# Editing a minibinder against a Variovorax ABC transporter

The target is an ABC transporter ATP-binding/permease protein from an unclassified Variovorax.

Target sequence: MPTLILTMLEGRTQSVAFTLKPGRNTLGRSGRNDVVLDSLFTSREHAAIVVEAAFTTLSDLGSQNGSFVNGERVETQVLVEGDVIRLGGCELRFVSDNQQFSEVEARGPSSVPNWLSDEGREHAPTAPDVPAGPRKVSPS

Starting binder: SRIMRLRGRIRRIREVIAMYTRQYEARYAEGPGSASYFEDLRILSDSIGRLQEMLAEARRELAAAQ

Structure prediction before any mutation:
């Protein structure tokens, strides 16, 4: 499971880890949150982090002071390993060691199957169903 | 500004799509010898699809803000 490490609380160094659960995790000053952040500059219900199988998303919940990823204000943002999140008076580091897909050996663009290739200007694959058994037996 | 935030969101989504596309390619090239081969490709494909939907939405919002 991904982890948030609280590294700073109102300018003071911290080292508190929060393990995120699958699905929605709320963050804020209120004790009702999954991650309780004890800072007056953090809204009671400040942000949510949604953990999915392959990626995790941060969304601001209309906070008074905003939500920031790597110094830039966001309304919603996909998180990657090592992102620095600021929620009012709290700074946290995102650690994605529990994401199902760590970096794997890449072969380069020439290993892309035709059905996965982007024929247009977009380089993102169309996400149809999984190619029919990616080892489609060589057609005879 | 909101336009800059939308551009930042779009940039991040594209980066993540590219990263998972590379992971898909690498797993596909390894072939079905691993126990998790089909499940990994299914999850990667589904996740890329969801990210593409998020990208399309962010692009519509950016167009509306301009």
């Amino acid at each position: 499971m991904p982890t948030l490490i609280l590294t700073m609380l109102e300018g003071r160094t911290q080292s508190v880890a929060f393990t995120l659960k699958p699905g929605r995790n709320t963050l804020g000053r209120s004790g009702r949150n999954d991650v309780v952040l004890d800072s007056l500059f953090t809204s009671r219900e400040h942000a949510a982090i949604v953990v999915e199988a392959a990626f995790t998303t941060l969304s601001d919940l209309g906070s008074q002071n905003g939500s920031f990823v790597n110094g830039e204000r966001v309304e919603t943002q996909v998180l990657v390993e090592g992102d620095v999140i600021r929620l009012g008076g709290c700074e946290l580091r995102f650690v994605s060691d529990n994401q199902q897909f760590s970096e794997v050996e890449a072969r380069g663009p020439s290993s892309v199957p035709n059905w996965l290739s982007d024929e247009g200007r977009e380089h993102a694959p169309t996400a149809p169903d999984v190619p029919a058994g990616p080892r489609k037996v060589s057609p005879s | 500004s909101r336009i800059m935030r939308l551009r930042g969101r779009i940039r991040r989504i594209r980066e993540v799509i590219a990263m998972y596309t590379r992971q898909y390619e690498a797993r596909y090239a390894e072939g079905p010898g691993s126990a998790s081969y089909f499940e990994d490709l299914r999850i990667l494909s589904d996740s890329i699809g969801r990210l593409q939907e998020m990208l399309a939405e962010a692009r519509r919002e950016l167009a509306a803000a301009q």

All structures and outcomes here are computed predictions, not measurements.

## Central faces of the two helices

Q: Is the binder edit p.Asp40Glu a good or bad idea for binding?

A: Bad; predicted binding drops. On binder helix 2, Asp40 rests against target Phe101, whereas Glu40 only grazes target Val104. The binder shifts, bringing its Thr21 against target Leu116. Since the charge is unchanged, the extra length may fit poorly.

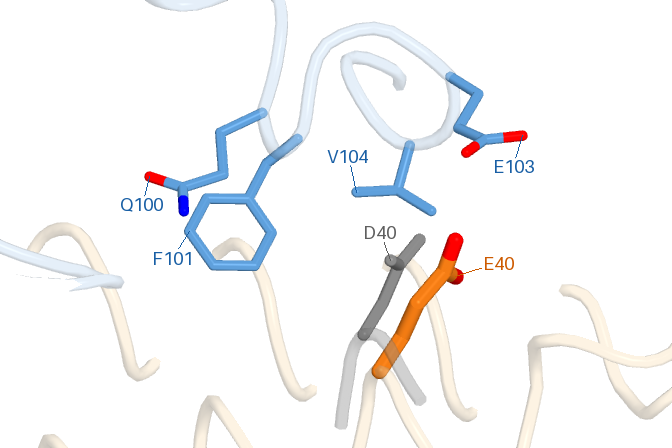
p.Asp40Glu, old side chain gray and new orange, with target Phe101 and Val104 in blue. Throughout, dashed lines are the polar contacts of just the one model drawn; some don't hold up in repeat predictions, and the text doesn't count them.

Q: Would p.Arg42Gln change how tightly the binder holds?

A: No, predicted binding is essentially unchanged. Glutamine gives up this helix 2 arginine's contact with target Val130, which appears dispensable. The starting sequence remains the working design.

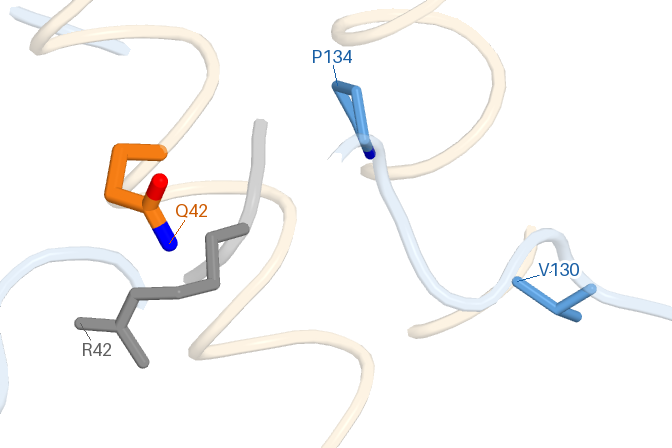
p.Arg42Gln with target Val130 and Pro134.

Q: Should p.Met19Arg + p.Gln23Leu count as a gain of binding?

A: Yes, predicted binding improves, and this becomes the working design. On helix 1, Met19 has no steady partner, but Arg19 forms a salt bridge with target Glu105. Gln23 only brushes target Phe101, while Leu23 packs against target Val104. The shifted binder also pairs its Arg2 with target Glu75 and its Tyr24 with target Pro134. Charge pairing and hydrophobic packing could both help, so neither edit earns sole credit.

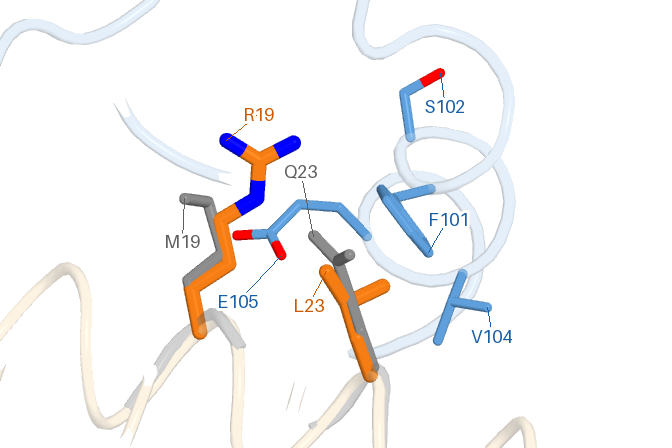
p.Met19Arg + p.Gln23Leu with target Phe101, Val104 and Glu105, the old binder overlaid on the new pose.

Q: What about p.Glu25Val: good idea or bad?

A: Bad; modelled affinity falls. Glu25, on helix 1, has no steady contact in the working design, while valine meets target Pro109, Ser111 and Val112. Binder Ile43 gains target Phe101, and binder Tyr24 loses target Gly133. These contacts do not explain the decline.

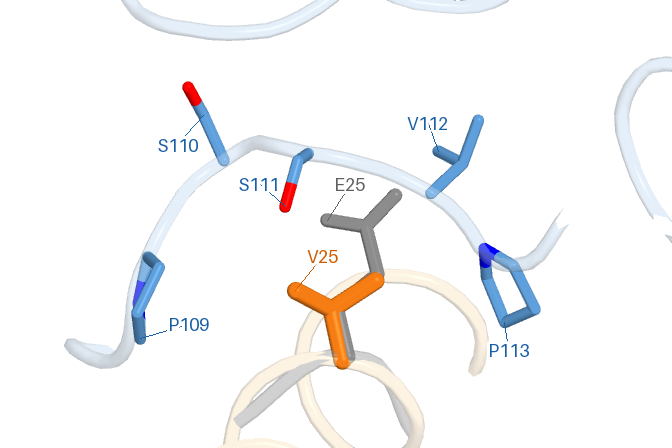
p.Glu25Val with target Pro109, Ser111 and Val112, the old binder overlaid on the new pose.

Q: Would p.Tyr20His bind any differently from the working design?

A: Yes, more strongly in the prediction, and the edit is kept. Histidine preserves this helix 1 position's packing and hydrogen bond to the backbone at target Ala54, but drops target Phe55. Binder Arg2 also loses target Glu75, and binder Tyr24 loses target Gly133. The smaller ring may let the helix settle more comfortably.

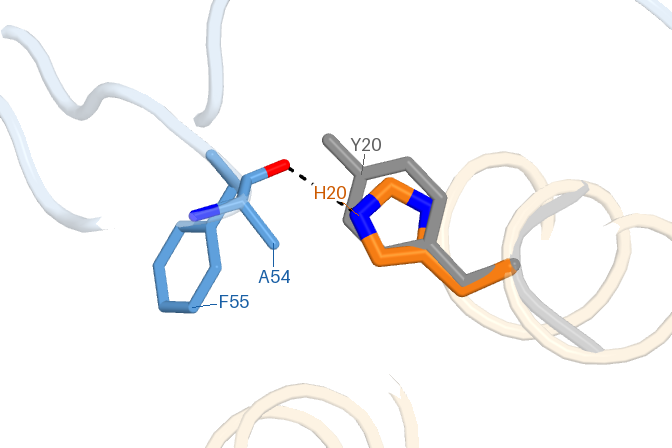
p.Tyr20His with target Ala54 and Phe55, the old binder overlaid on the new pose.

Q: Is p.Ala18Gly + p.Glu53Asp a gain-of-binding design?

A: No, it is predicted to be neutral and is not kept. Neither position, one on each helix, steadily touches the target before or after.

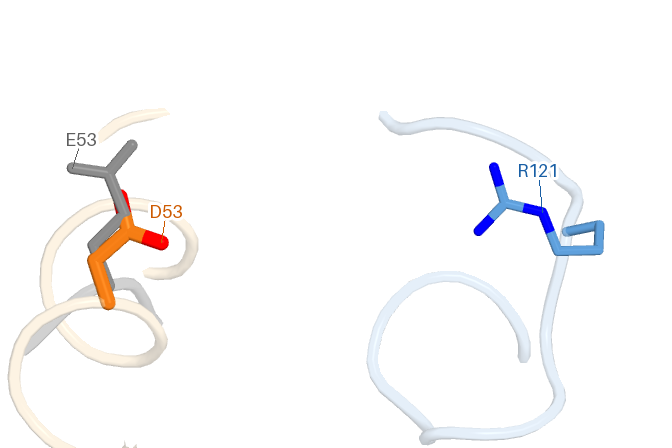
p.Glu53Asp with target Arg121.

## Along helix 1

Q: Is p.Arg9Tyr a good or bad move?

A: Good; predicted affinity rises, and Tyr9 joins the working design. Arg9 lies against target Thr76, while tyrosine covers both Thr76 and Gln77, suggesting that a broad ring suits this strand. Binder Arg5 also reaches target Val74, though it nears the like-charged target Arg73.

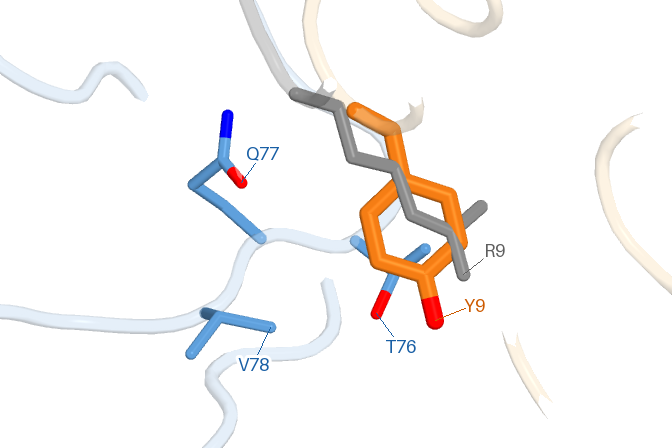
p.Arg9Tyr with target Thr76, Gln77 and Val78.

Q: Would p.Leu23Glu alter binding?

A: Yes, predicted binding is far weaker. Leu23 now sits against target Phe101, and with glutamate the binder cannot be placed reliably. A charge beside that nonpolar ring is probably costlier than leucine or the original neutral glutamine.

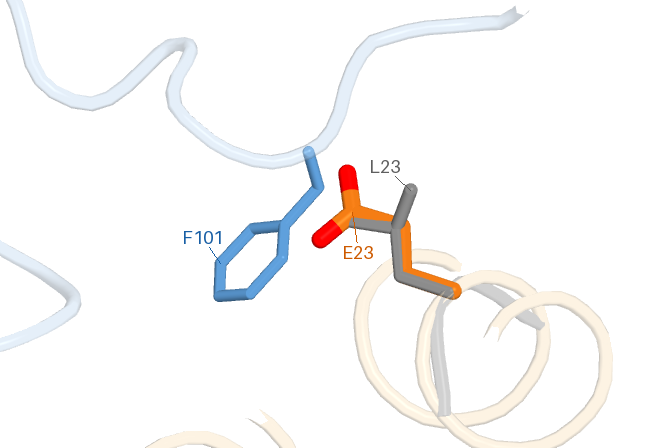
p.Leu23Glu with target Phe101, overlaid on the earlier pose.

Q: Does p.Arg14Lys qualify as a gain of binding?

A: No, computed binding stays level, and Arg14 remains. Both side chains are positive, and neither has a steady target partner.

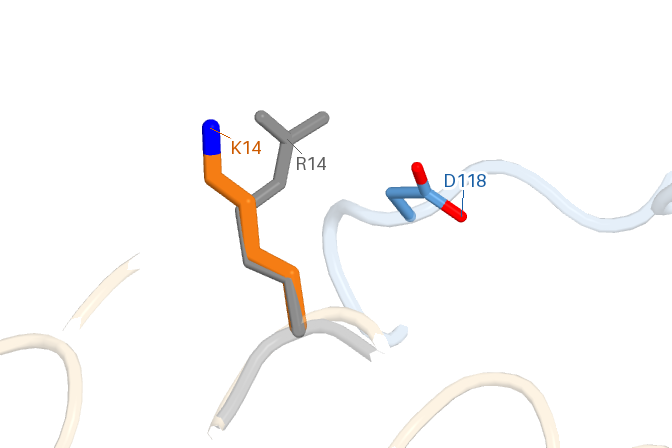
p.Arg14Lys with target Asp118, the old binder overlaid on the new pose.

## The target's proline-rich tail and its strands

Q: Good idea or bad: p.Ser45Ile?

A: Bad; predicted binding weakens. Ser45 on helix 2 skims target Pro134, while isoleucine skims target Pro131 through Pro134. The added bulk finds no firm packing, but these faint contacts leave the loss unexplained.

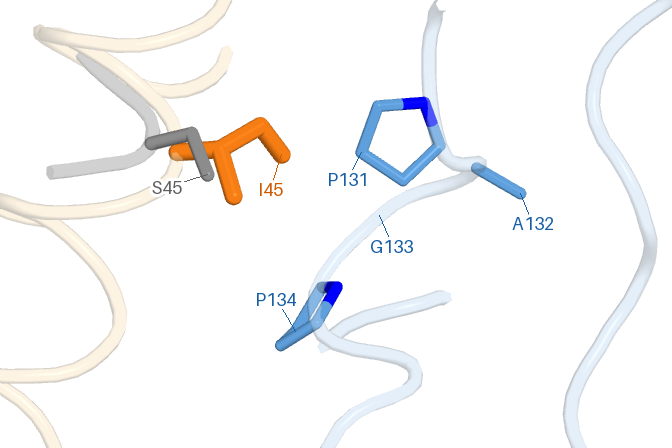
p.Ser45Ile with target Pro131 through Pro134.

Q: Would p.Tyr9Val + p.Tyr28Leu make a difference?

A: Yes, modelled binding is much weaker, with no dependable pose. Both edits remove helix 1 rings: Tyr9 packs against target Thr76 and Gln77, while Tyr28 only grazes target Ala124 and Ala127. Position 9 is the likelier cause, but this pair cannot establish that.

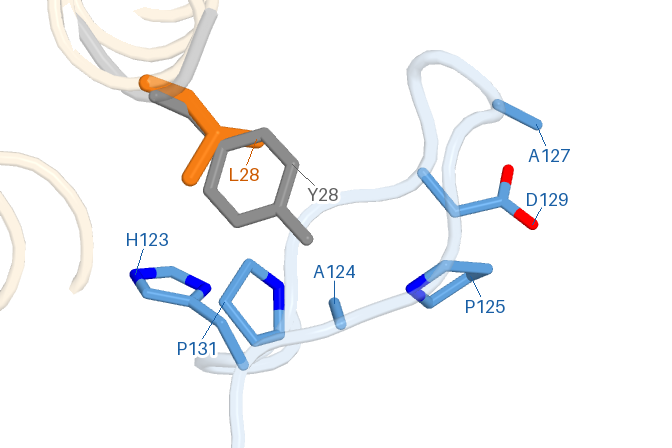
p.Tyr28Leu with target Ala124 and Ala127, overlaid on the earlier pose.

Q: Should p.Glu25Ser be considered a gain of binding?

A: No, it brings a large predicted loss and no reliable placement. Glu25 lacks a steady target partner, so contacts do not explain why both serine and valine fare worse.

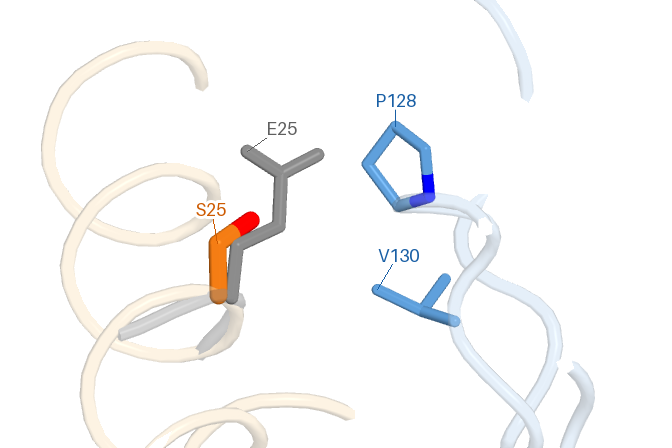
p.Glu25Ser with target Pro128 and Val130, overlaid on the earlier pose.

Q: Is p.Gln52Glu good or bad for binding?

A: Neither; predicted binding holds steady, and Gln52 stays. This helix 2 glutamine brushes target Pro134 through Val137, while glutamate brushes only Arg135, forming no salt bridge. Binder Ala29 gains target Pro113 without evident benefit.

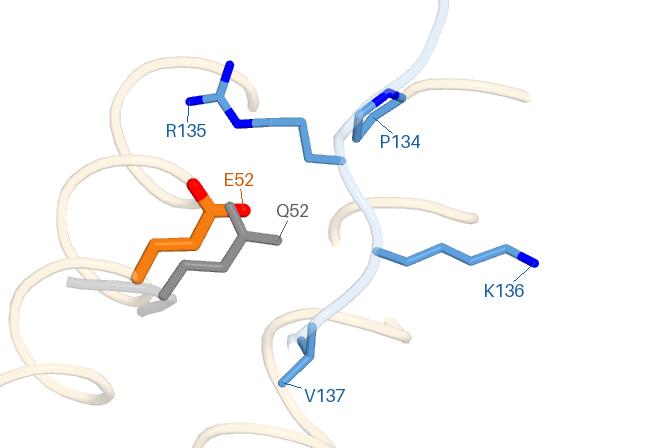
p.Gln52Glu with target Pro134 through Val137.

Q: Would p.Arg12Val + p.Arg59Tyr bind differently from the working design?

A: Yes, far more weakly by prediction, with no trustworthy pose. Arg12 on helix 1 lies against target Gln77, Val78 and Val80, hydrogen-bonds to the Val78 backbone and forms a salt bridge with target Asp83. Valine's side chain can make neither polar link. Arg59 on helix 2 merely skims target Ser138 through Ser140, so losing Arg12 probably matters more, though it is not isolated.

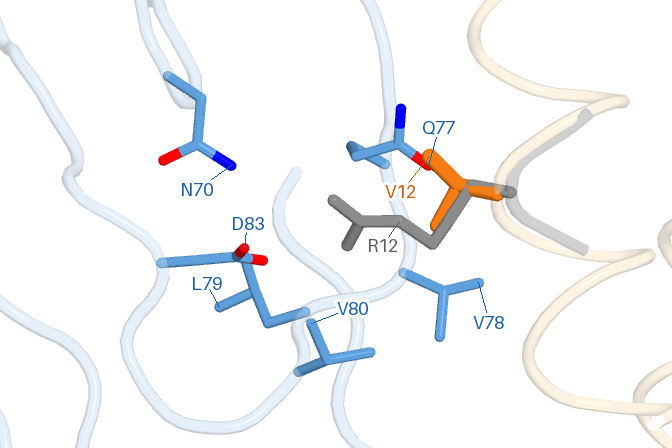
p.Arg12Val with target Gln77, Val78, Val80 and Asp83, overlaid on the earlier pose.

Q: Does p.Phe38Trp gain binding?

A: No, it is neutral in the prediction and is not kept. Phe38 has no steady contact, while the larger tryptophan reaches target Pro125 and Ala127. Packing against this probably flexible loop may be worth little.

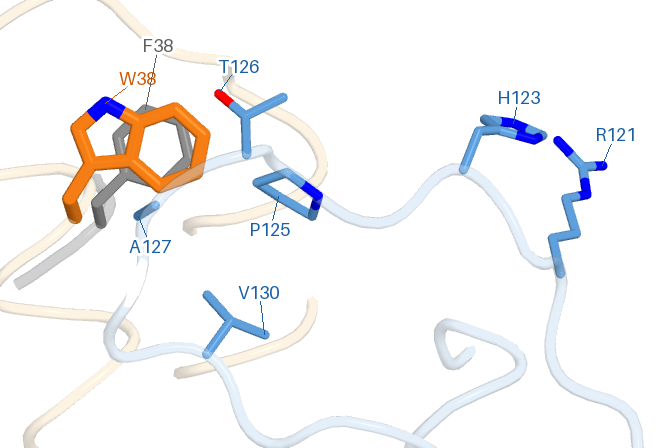
p.Phe38Trp with target Pro125 and Ala127.

Q: How about p.Pro32Ala + p.Gln52Asn: good idea or bad?

A: Neither; expected binding is about the same, and the working design stands. The binder's loop loses Pro32's contact with target Arg121, and the shorter Asn52 loses the light touch on target Pro134 through Val137. Both seem expendable.

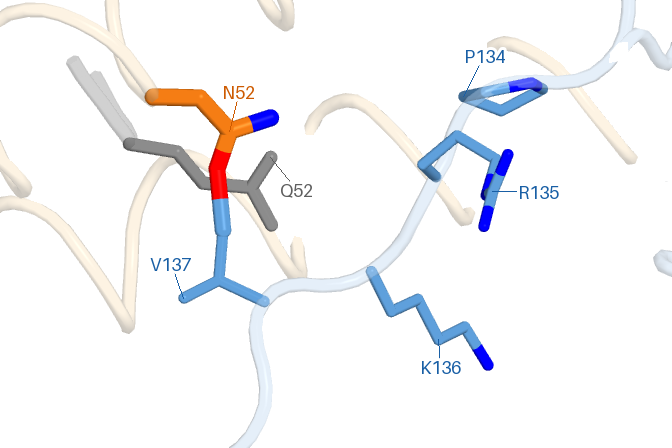
p.Gln52Asn with target Pro134 through Val137.

Q: Would p.Tyr28Thr change binding?

A: No, predicted binding is much the same, and Tyr28 stays. Threonine gives up glancing contacts with target Ala124 and Ala127, suggesting that a ring is unnecessary here.

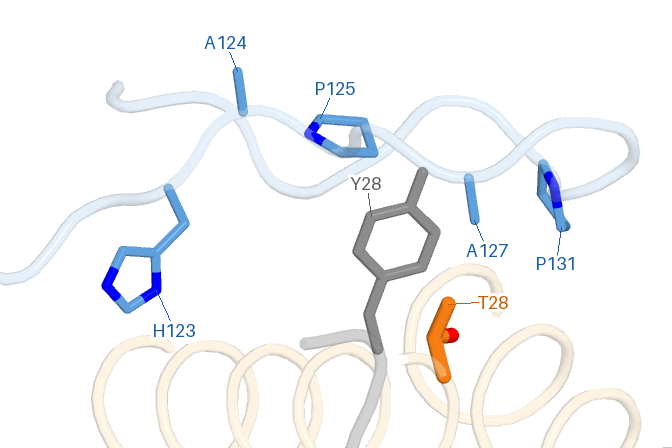
p.Tyr28Thr with target Ala124 and Ala127.

Q: Is p.Tyr9Val alone a gain-of-binding edit?

A: No, predicted binding falls sharply and the pose becomes uncertain, so this edit suffices to account for the earlier loss alongside p.Tyr28Leu. Short, beta-branched valine probably cannot reach target Thr76 as arginine and tyrosine do, and it also favors helices less.

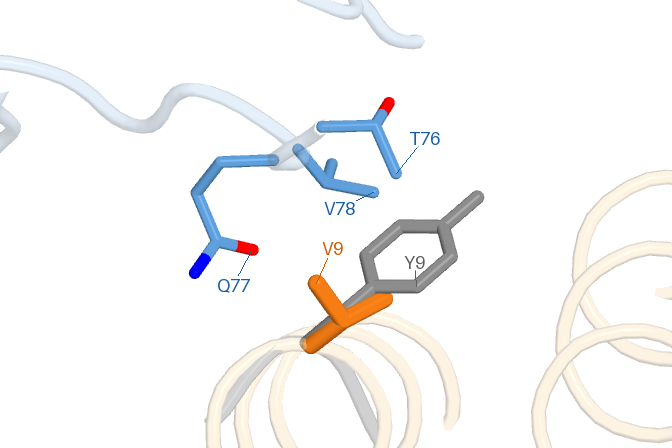
p.Tyr9Val with target Thr76, Gln77 and Val78, overlaid on the earlier pose.

Q: Is p.Arg12Trp + p.Gly33Ser a good or bad idea?

A: Bad; computed binding drops steeply, leaving no reliable pose. Gly33 in the binder's loop has no steady contact, while tryptophan cannot replace Arg12's salt bridge to target Asp83. Bulk seems no substitute for arginine's chemistry, although the loop edit may contribute.

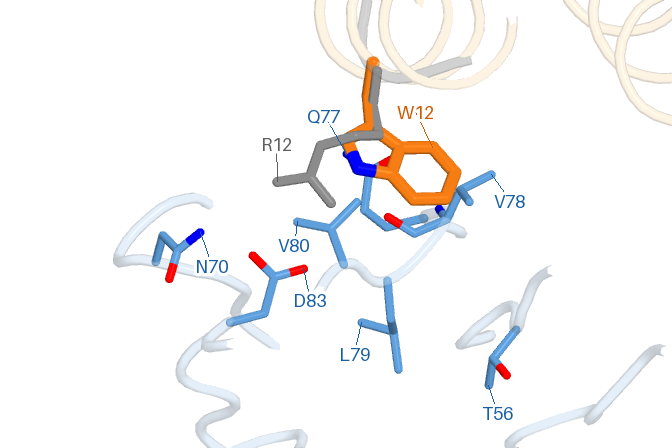
p.Arg12Trp with target Gln77, Val78, Val80 and Asp83, overlaid on the earlier pose.

## The whole interface

The best design carries p.Arg9Tyr + p.Met19Arg + p.Tyr20His + p.Gln23Leu. It is predicted to bind far better than the start, with a confidently modelled interface.

Final sequence: SRIMRLRGYIRRIREVIARHTRLYEARYAEGPGSASYFEDLRILSDSIGRLQEMLAEARRELAAAQ

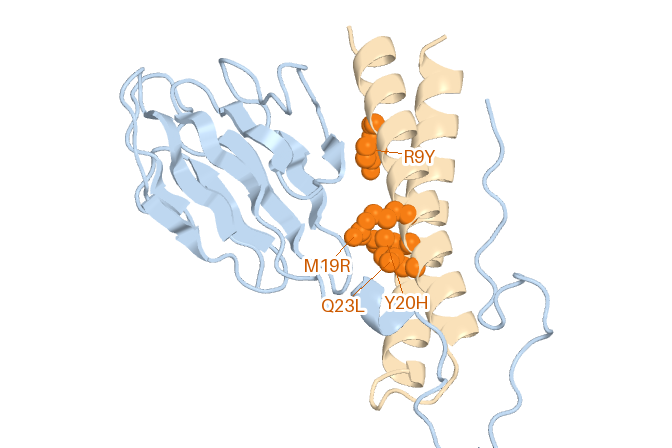
The final complex, target pale blue and binder pale orange, with side chains that differ from the start as orange spheres.

Along the target's strands, the predictions favor tyrosine at binder position 9, covering target Thr76 and Gln77, and arginine at 12, linking the target's Val78 backbone and Asp83. Farther along helix 1, they favor histidine at 20 for the target's Ala54 backbone and nonpolar leucine at 23 beside target Phe101. Binder Arg19 arrives together with Leu23, but its salt bridge is absent from the final interface, so its own value is uncertain.

Other contacts persist without being tested by edits. Binder Val16 meets target Val78, binder Leu44 meets target Phe101, and binder Ser47, Leu51 and Met54 gather around target Phe55. Binder Arg11 and Arg50 form salt bridges with target Glu72 and Glu52, respectively.

The predictions disfavor valine at binder position 9, a negative charge at 23 and, probably, replacing Arg12. They also favor leaving binder Glu25, Asp40 and Ser45 alone, and show no benefit from edits that mainly add contact with the target's proline-rich tail.